The target is human RPABC3, a subunit shared by RNA polymerases I, II and III, and the binder is a 126-residue nanobody. All structures and effects on binding described here are computed predictions, not measurements.

Target sequence: AGILFEDIFDVKDIDPEGKKFDRVSRLHCESESFKMDLILDVNIQIYPVDLGDKFRLVIASTLYEDGTLDDGEYNPTDDRPSRADQFEYVMYGKVYRIEGDETSTEAATRLSAYVSYGGLLMRLQGDANNLHGFEVDSRVYLLMKKLAF

Starting design: QVQLVESGGGLVQAGGSLRLSCAASGRTSSITVTGWYRQAPGKQRELVAAIDIGGGTEYGDFVKGRFTISRGNAKNTVYLQMNSLSVEDTAVYYCAASTKNVAGGAFYVGLNFKYWGQGTQVTVSS

Here is the predicted structure of the unmutated complex.
């Protein structure tokens, strides 16, 4: 409820086209489970990431685990746990583009979903079956936690 | 456990300045970001400014260069210098902190901040 996408990624390359900003790295990652490709900008000044790291990624429409929409406001009388409490790094952004045939019934159709998290960009690409929850102009949270193996 | 205490609020004439302080105590080494939010009557809390442990800052659009967030030498204190105040800046100002790394638009979402102070009133008279 409220989770649009969840997977574990390997960092395969960092800043392959060079660095534009000192505080941000562009990660190129691949999914272990679903053959997904991910390009993701991360603030590495506060959340360092190294080549070969593995991390859990969740894209969610709400921080409430029951799937009810949050309005983003802190409410002191509401002590419901946040979905983000299980993660180390949080971004909030807007889906601005989806490429590919969203209405296709063909198996193995690939889509690309693009999200901007306050100017930090994500492209998530793979089988349309894993991406049909994304809608242009919707707001999403990115939740990330590095894994120790 | 982290406790946050705001100070420095008060009454000021339009065009004037105030400096707000936020003092943190408890397990302050776990704090990764500290910010200021404000709430006027009948309005939602909105981000004023935030500062992360790397020194990165973010400001609400309404600030327009008038306010500056900074960290004090004592490390457990964060300041908000407020200049060129107008009546529209009248609100309760809250200090907030998080122990998770907050980036990319998430500063604007108050739900990402676990610890909040009791607030300090700023009133700007015409």
């Amino acid at each position: 409820a409220g989770i649009l996408f969840e997977d574990i990624f390997d960092v395969k390359d960092i800043d392959p086209e060079g660095k534009k900003f000192d505080r941000v790295s562009r990660l190129h990652c691949e999914s272990e489970s679903f053959k997904m490709d991910l390009i993701l900008d991360v603030n590495i000044q506060i959340y360092p990431v190294d080549l070969g790291d593995k991390f859990r990624l969740v894209i969610a429409s709400t921080l409430y685990e029951d799937g009810t929409l949050d309005d983003g406001e802190y409410n002191p009388t509401d002590d419901r746990p946040s979905r983000a409490d299980q993660f180390e790094y949080v971004m909030y952004g807007k889906v601005y583009r989806i490429e590919g045939d969203e209405t296709s019934t063909e198996a193995a159709t690939r889509l690309s979903a693009y999200v901007s998290y306050g100017g930090l960009l994500m492209r998530l690409q793979g089988d349309a079956n894993n991406l049909h929850g994304f809608e242009v102009d919707s707001r999403v949270y990115l939740l990330m936690k590095k894994l120790a193996f | 456990q982290v406790q946050l205490v705001e100070s420095g609020g008060g009454l000021v004439q339009a065009g004037g300045s105030l400096r707000l302080s936020c003092a943190a105590s408890g397990r302050t080494s776990s704090i990764t970001v500290t910010g200021w939010y404000r709430q006027a009557p009948g309005k939602q809390r909105e981000l004023v400014a935030a500062i992360d442990i790397g020194g990165g800052t973010e400001y609400g659009d309404f600030v327009k260069g008038r306010f500056t967030i900074s960290r004090g030498n004592a490390k457990n204190t964060v300041y908000l210098q407020m200049n060129s105040l107008s009546v529209e800046d009248t609100a309760v100002y809250y200090c907030a902190a998080s122990t998770k790394n907050v980036a990319g638009g998430a500063f604007y979402v108050g739900l990402n901040f676990k610890y909040w102070g009791q607030g300090t009133q700023v009133t700007v008279s015409s």

Numbering is sequential along each chain and follows no antibody scheme. The starting design, the first lead, sits on the target mainly through CDR3. Binder Asn101, Ala103 and Gly104 pair their backbones with the target strand running from Glu88 to Tyr92, while binder Lys100 forms a salt bridge with target Asp85. Further along, binder Ala106, Val109 and Leu111 supply nonpolar packing. CDR2 reaches target Arg23, Gln45 and Ile46, and the framework meets target Glu73 and Tyr74.

## Round 1: Position 54

One would expect the Gly54Thr variant to bind about as tightly as the starting design. In CDR2, the glycine hydrogen-bonds to target Gln45 through its backbone. Threonine also bonds to that residue and rests against it, but the added contact brings no clear benefit, and glycine stays.

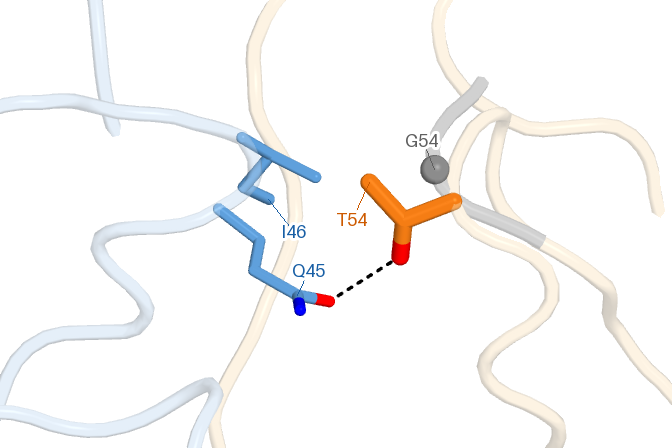
Gly54Thr beside target Gln45 and Ile46, with the old side chain in gray, the new one in orange and target residues in blue. Each close-up shows one of several predicted models, with close polar atoms joined by dashes; only those that persist from model to model count as bonds in the text.

## Round 2: Positions 106 and 111

Ala106Lys+Leu111Ser is predicted to reduce affinity sharply. In the current lead, the alanine lies against target Val90 and Met91, and the leucine against target Leu63, Tyr64 and Asp70. The variant cannot be placed reliably on the target, so its contacts are unknown. Putting polar groups on two largely nonpolar patches is a plausible cause, though the mutations cannot be judged separately.

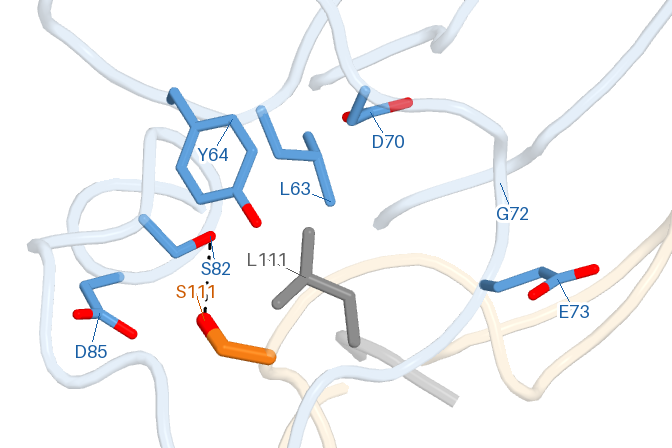
Leu111Ser with nearby target residues, including Leu63, Tyr64 and Asp70.

## Round 3: Position 105

Gly105Phe yields a binder expected to grip the target less firmly than the current lead. The glycine only grazes target Tyr92, Tyr117 and Gly118. Phenylalanine settles against target Gly118, while binder Gly54 loses its bond to target Gln45. Despite some new packing elsewhere, this part of CDR3 may need the small size or backbone freedom of glycine.

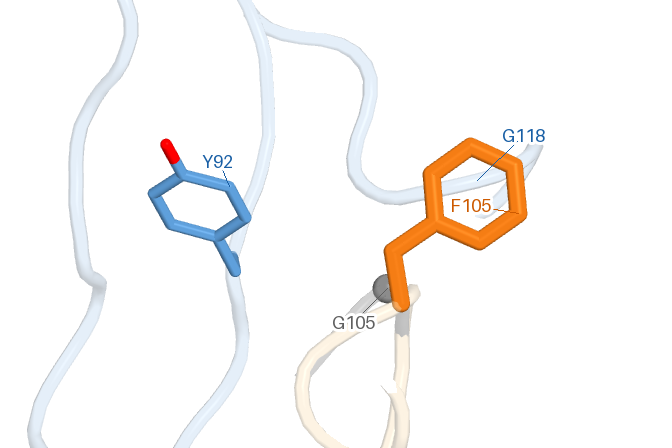
Gly105Phe beside target Tyr92 and Gly118.

## Round 4: Positions 100, 111 and 112

The predicted effect of Lys100Arg+Leu111Arg+Asn112Leu is to strengthen binding. Binder Arg100 keeps the salt bridge to target Asp85. Binder Arg111 gives up the backbone bond to target Gly72 and instead bonds to target Tyr64, Ser82 and the backbone of Arg80. Binder Leu112 presses against target Leu63 and Val90, which asparagine hardly reached. Covering that hydrophobic pair is an attractive explanation, but no mutation is isolated. All three go into the new lead.

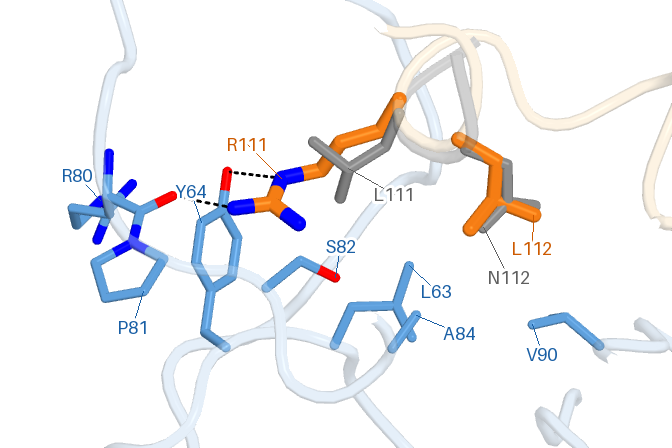
Leu111Arg+Asn112Leu among target residues including Leu63, Tyr64, Arg80, Ser82 and Val90.

## Round 5: Positions 100 and 111

The modelled grip of the Arg100Phe+Arg111Gly variant is about the same as before. Phenylalanine trades the salt bridge for packing on target Ala84, Asp85 and Val90, and binder Lys114 takes over the pairing with that aspartate. Glycine loses the arginine's hydrogen bonds but restores the backbone bond to target Gly72. These exchanges may cancel, and the current lead keeps both arginines.

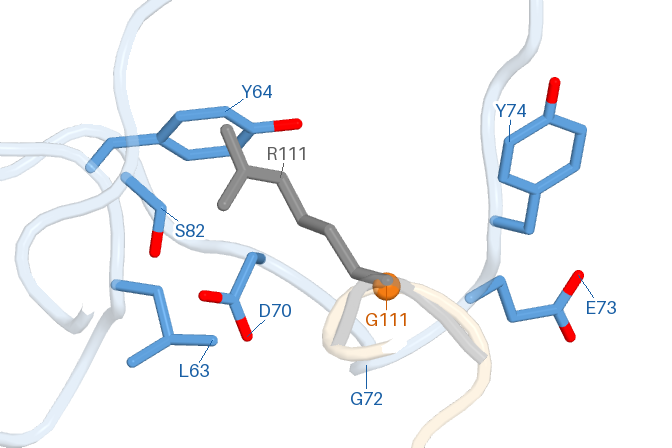
Arg111Gly with target residues including Tyr64, Gly72 and Ser82.

## Round 6: Positions 103 and 105

Engagement of the target by the Ala103Tyr+Gly105Val variant is predicted to fall steeply. The alanine fits against target Tyr89 and Met91 and pairs its backbone with target Val90, whereas tyrosine merely leans on that valine. The binder shifts, bringing its Val105 against target Asn43 and breaking the salt bridge to target Asp85. Added bulk probably disrupts the fit along the strand, though either mutation could be responsible.

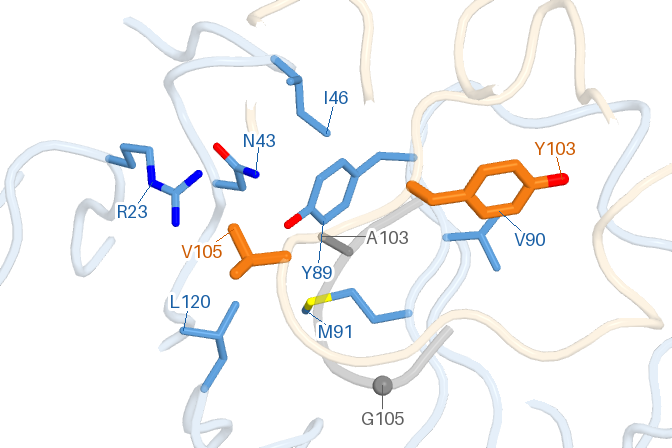
Ala103Tyr+Gly105Val with target residues including Asn43, Tyr89, Val90 and Met91.

## Round 7: Positions 100 and 111 again

One would expect Arg100Tyr+Arg111Gly to bind about as tightly as the current lead. Tyrosine lies against target Ala84 and Asp85, replacing the salt bridge with a hydrogen bond, and glycine again bonds to the backbone of target Gly72. Some contacts with target Ile46 and Glu88 lapse. Neither arginine appears essential, but the lead is unchanged.

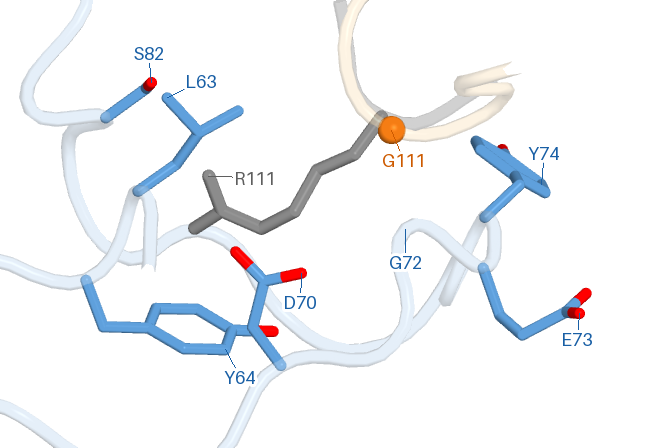
Arg111Gly near target Leu63, Tyr64, Asp70 and Gly72.

## Round 8: Position 106

Ala106Trp is predicted to reduce affinity greatly. Alanine tucks against the target strand at Met91, but tryptophan only skims target Tyr92. Binder Tyr108 gains packing on that tyrosine, while CDR2 loses contacts with target Gln45 and Ile46. The site seems to have room for little more than a methyl group, which would also fit the lysine result in round 2.

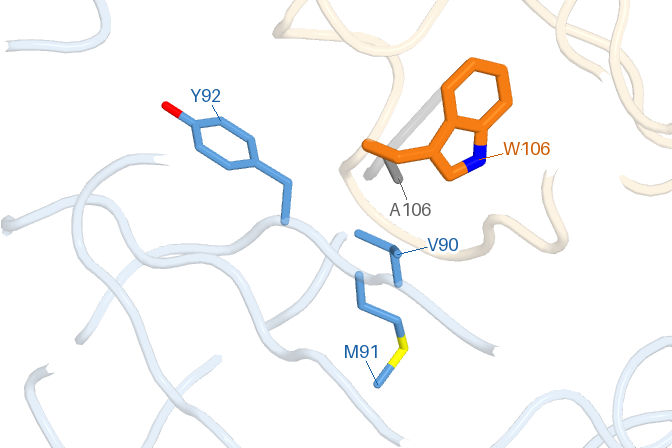
Ala106Trp beside target Val90, Met91 and Tyr92.

## Round 9: Positions 100, 103 and 111

Arg100Tyr+Ala103Arg+Arg111Gly yields a binder computed to grip far less firmly than the current lead. The mutations at 100 and 111 are neutral together in round 7, which points to Ala103Arg. The arginine keeps alanine's contacts and adds target Asn43 and Ile46, so its own contacts do not explain the drop. Further off, binder Gly111 fails to bond to target Gly72. A long, charged side chain may be costly to bury here and may unsettle the loop.

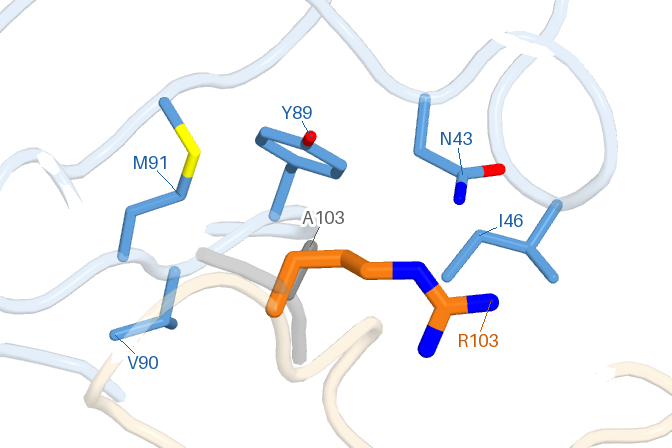
Ala103Arg among target Asn43, Ile46, Tyr89, Val90 and Met91.

## Round 10: Positions 110 and 111

The computed effect of Gly110Pro+Arg111Leu is stronger binding. Proline, which has no amide hydrogen, loses glycine's backbone bond to target Gly72 and makes little contact. The restored leucine supplies its own backbone bond to that residue and covers target Leu63, Tyr64 and Asp70, in place of arginine's polar contacts. Proline may stiffen the loop while leucine anchors it, but their shares are unknown. Both are carried forward.

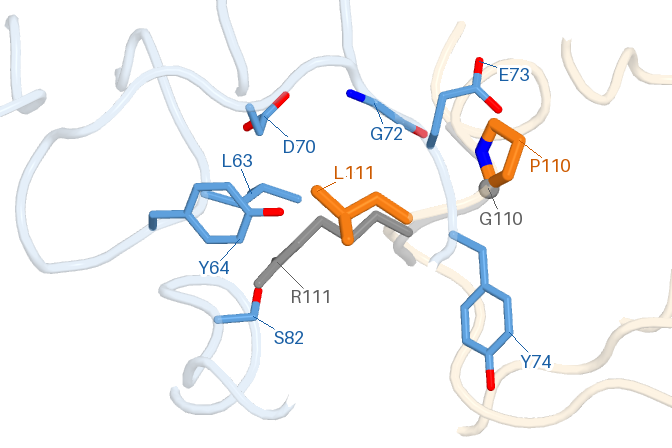
Gly110Pro+Arg111Leu with target residues including Leu63, Tyr64, Asp70, Gly72 and Tyr74.

## Round 11: Position 56

The Gly56Ile variant's predicted grip is looser than that of the current lead. Isoleucine rests on target Arg23, which glycine scarcely meets, and the CDR2 contacts rearrange. New hydrogen bonds form to target Arg23 and Asn43, but binder Asp52 leaves target Ile46 and binder Gly54 loses its bond to target Gln45. The rearrangement may cost more than the new contacts return.

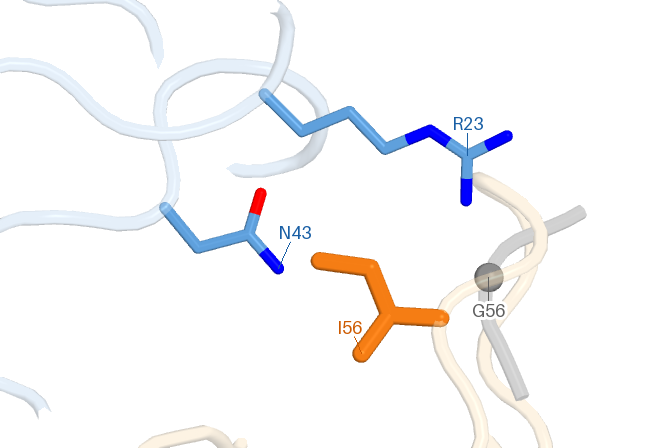
Gly56Ile beside target Arg23 and Asn43.

## Round 12: Position 102

With Val102Leu, engagement of the target is expected to intensify slightly. Valine sits at the edge of contact with target Ile46 and Val90. Leucine, one carbon longer, packs against target Val90 with no other contact changing. A little more buried hydrophobic surface would account for the small gain, and this variant becomes the current lead.

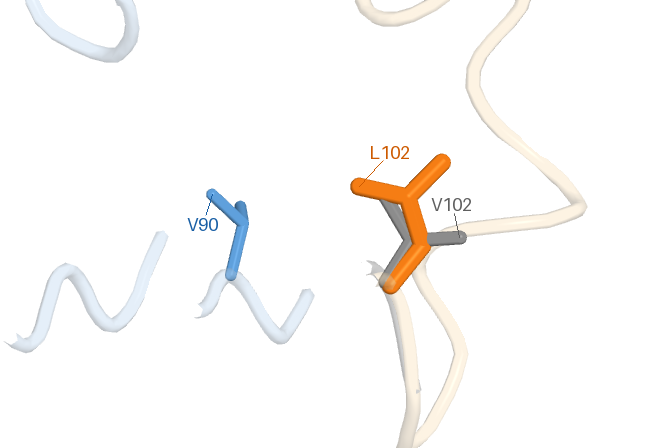
Val102Leu beside target Val90.

## Round 13: Position 100

One would expect the Arg100Lys variant to bind about as tightly as the current lead. In place of arginine's salt bridge, lysine hydrogen-bonds to the backbone of target Ala84, Asp85 and Phe87. Carbonyl oxygens are good partners for a positive charge, so the two arrangements may be of similar worth. Arginine stays.

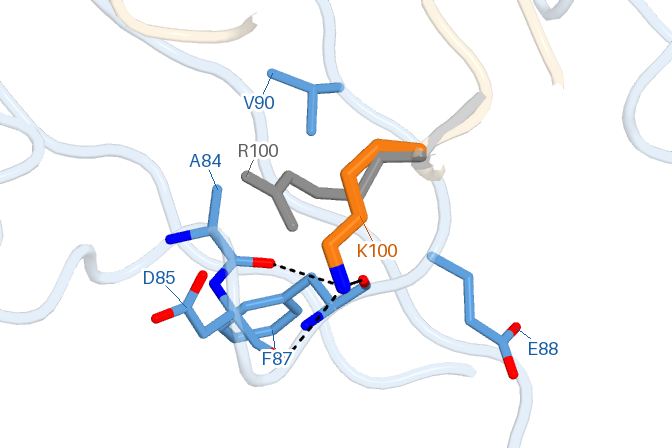
Arg100Lys with target residues including Ala84, Asp85 and Phe87.

## Round 14: Position 111

Leu111Asn is predicted to lower affinity. Asparagine keeps the backbone bond to target Gly72 but loses the packing on target Leu63, Tyr64 and Asp70. The salt bridge from binder Asp52 to target Arg23 also goes. Arginine and glycine are comparable at this position in earlier designs, but next to binder Pro110 the leucine's nonpolar contact appears to matter.

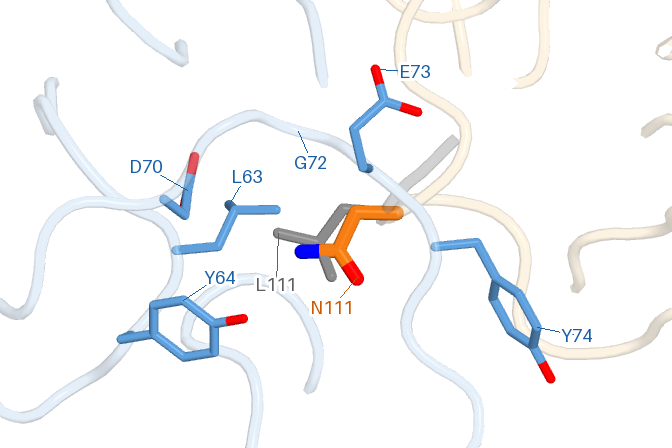
Leu111Asn near target Leu63, Tyr64, Asp70 and Gly72.

## Round 15: Positions 100 and 104

Arg100Trp+Gly104Leu yields a binder modelled to hold the target less firmly. Tryptophan gives up the salt bridge and spreads over target Ser82, Ala84, Asp85 and Val90. Leucine loses glycine's backbone bond to target Tyr92 and finds no lasting contact of its own. Since other aromatic residues are tolerated at binder position 100, Gly104Leu is the likelier cause, though it is not tested alone.

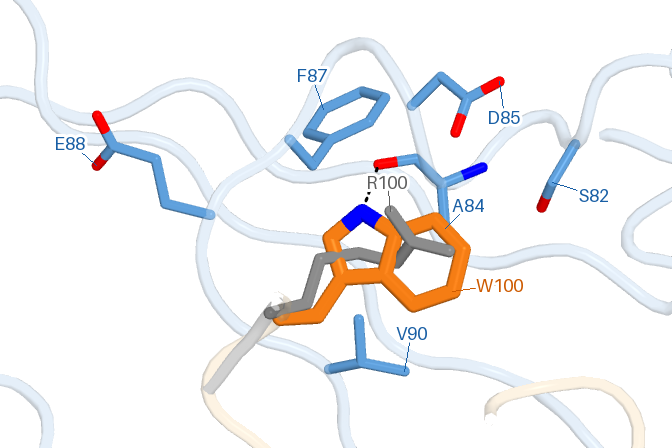
Arg100Trp with target residues including Ser82, Ala84, Asp85 and Val90.

## Round 16: Positions 100 and 109

Arg100Tyr+Val109Ile is expected to leave binding much as it is. Tyrosine again substitutes a hydrogen bond for the salt bridge to target Asp85. Isoleucine meets the same target residues as valine, namely Gly72, Tyr92 and Tyr141, so its extra carbon seems to find nothing new. Neither mutation is kept.

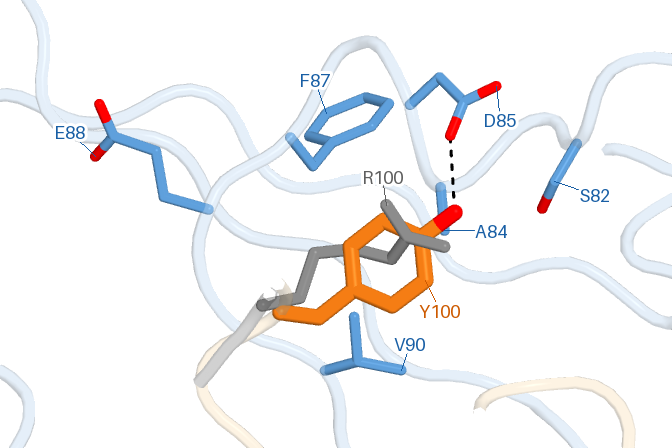
Arg100Tyr near target Ala84, Asp85 and Val90.

## Round 17: Positions 109 and 112

The computed grip of the Val109Gln+Leu112Tyr variant is looser than before. Glutamine keeps valine's contacts and adds a hydrogen bond to target Tyr141. Tyrosine reaches beyond leucine's partners to target Ala84, Met91, Tyr141 and Leu143, but neighbouring binder Leu111 comes away from target Leu63 and Tyr64. Crowding, or the cost of burying polar groups, may outweigh the gains, and either mutation could contribute.

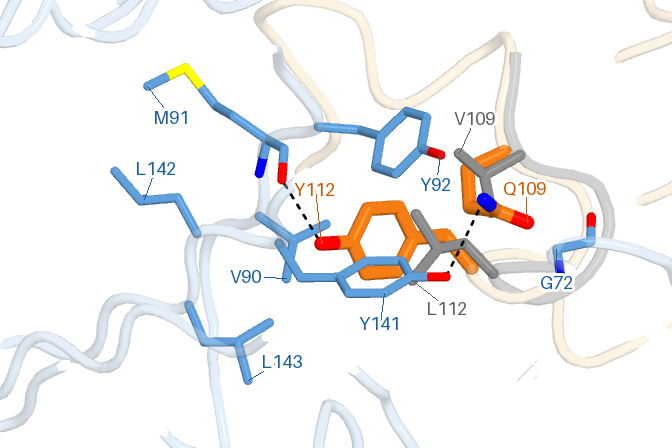
Val109Gln+Leu112Tyr among target residues including Val90, Met91, Tyr92, Tyr141 and Leu143.

## The resulting design

The best design overall is the lead from round 12, which is predicted to bind far better than the start and has a confidently modelled interface. It carries Lys100Arg+Val102Leu+Gly110Pro+Asn112Leu, with binder position 111 back at its original leucine.

Final design: QVQLVESGGGLVQAGGSLRLSCAASGRTSSITVTGWYRQAPGKQRELVAAIDIGGGTEYGDFVKGRFTISRGNAKNTVYLQMNSLSVEDTAVYYCAASTRNLAGGAFYVPLLFKYWGQGTQVTVSS

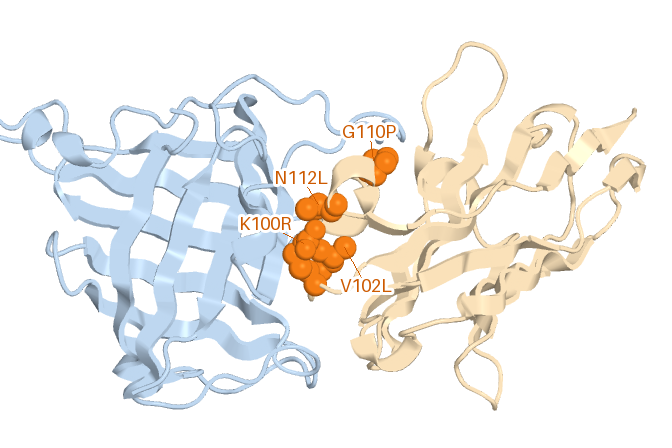
The whole final complex, with the target in pale blue, the binder in pale orange and the side chains that differ from the start as orange spheres.

## What this target wants

The predictions favor a CDR3 that lies close along the target strand from Glu88 to Tyr92, held by backbone hydrogen bonds from binder Asn101, Ala103 and Gly104. Binder positions 103 to 106 are best kept as small as they start, since every variant that enlarges one of them is predicted to bind less well. Added bulk is also disfavored at binder Gly56 in CDR2.

Around that stretch, the predictions favor medium-sized aliphatic side chains on the binder: leucine at 102 for a slight gain on target Val90, leucines at 111 and 112 over target Leu63, Tyr64 and Val90, and valine or isoleucine at 109 against target Tyr92 and Tyr141. Binder Pro110 does well alongside Leu111. Asparagine at 111 and the glutamine and tyrosine pair at 109 and 112 are best avoided. Binder position 100, facing target Asp85, is permissive and accepts arginine, lysine and, in the combinations tried, phenylalanine or tyrosine. Extra contacts from a larger side chain do not by themselves mean better predicted binding.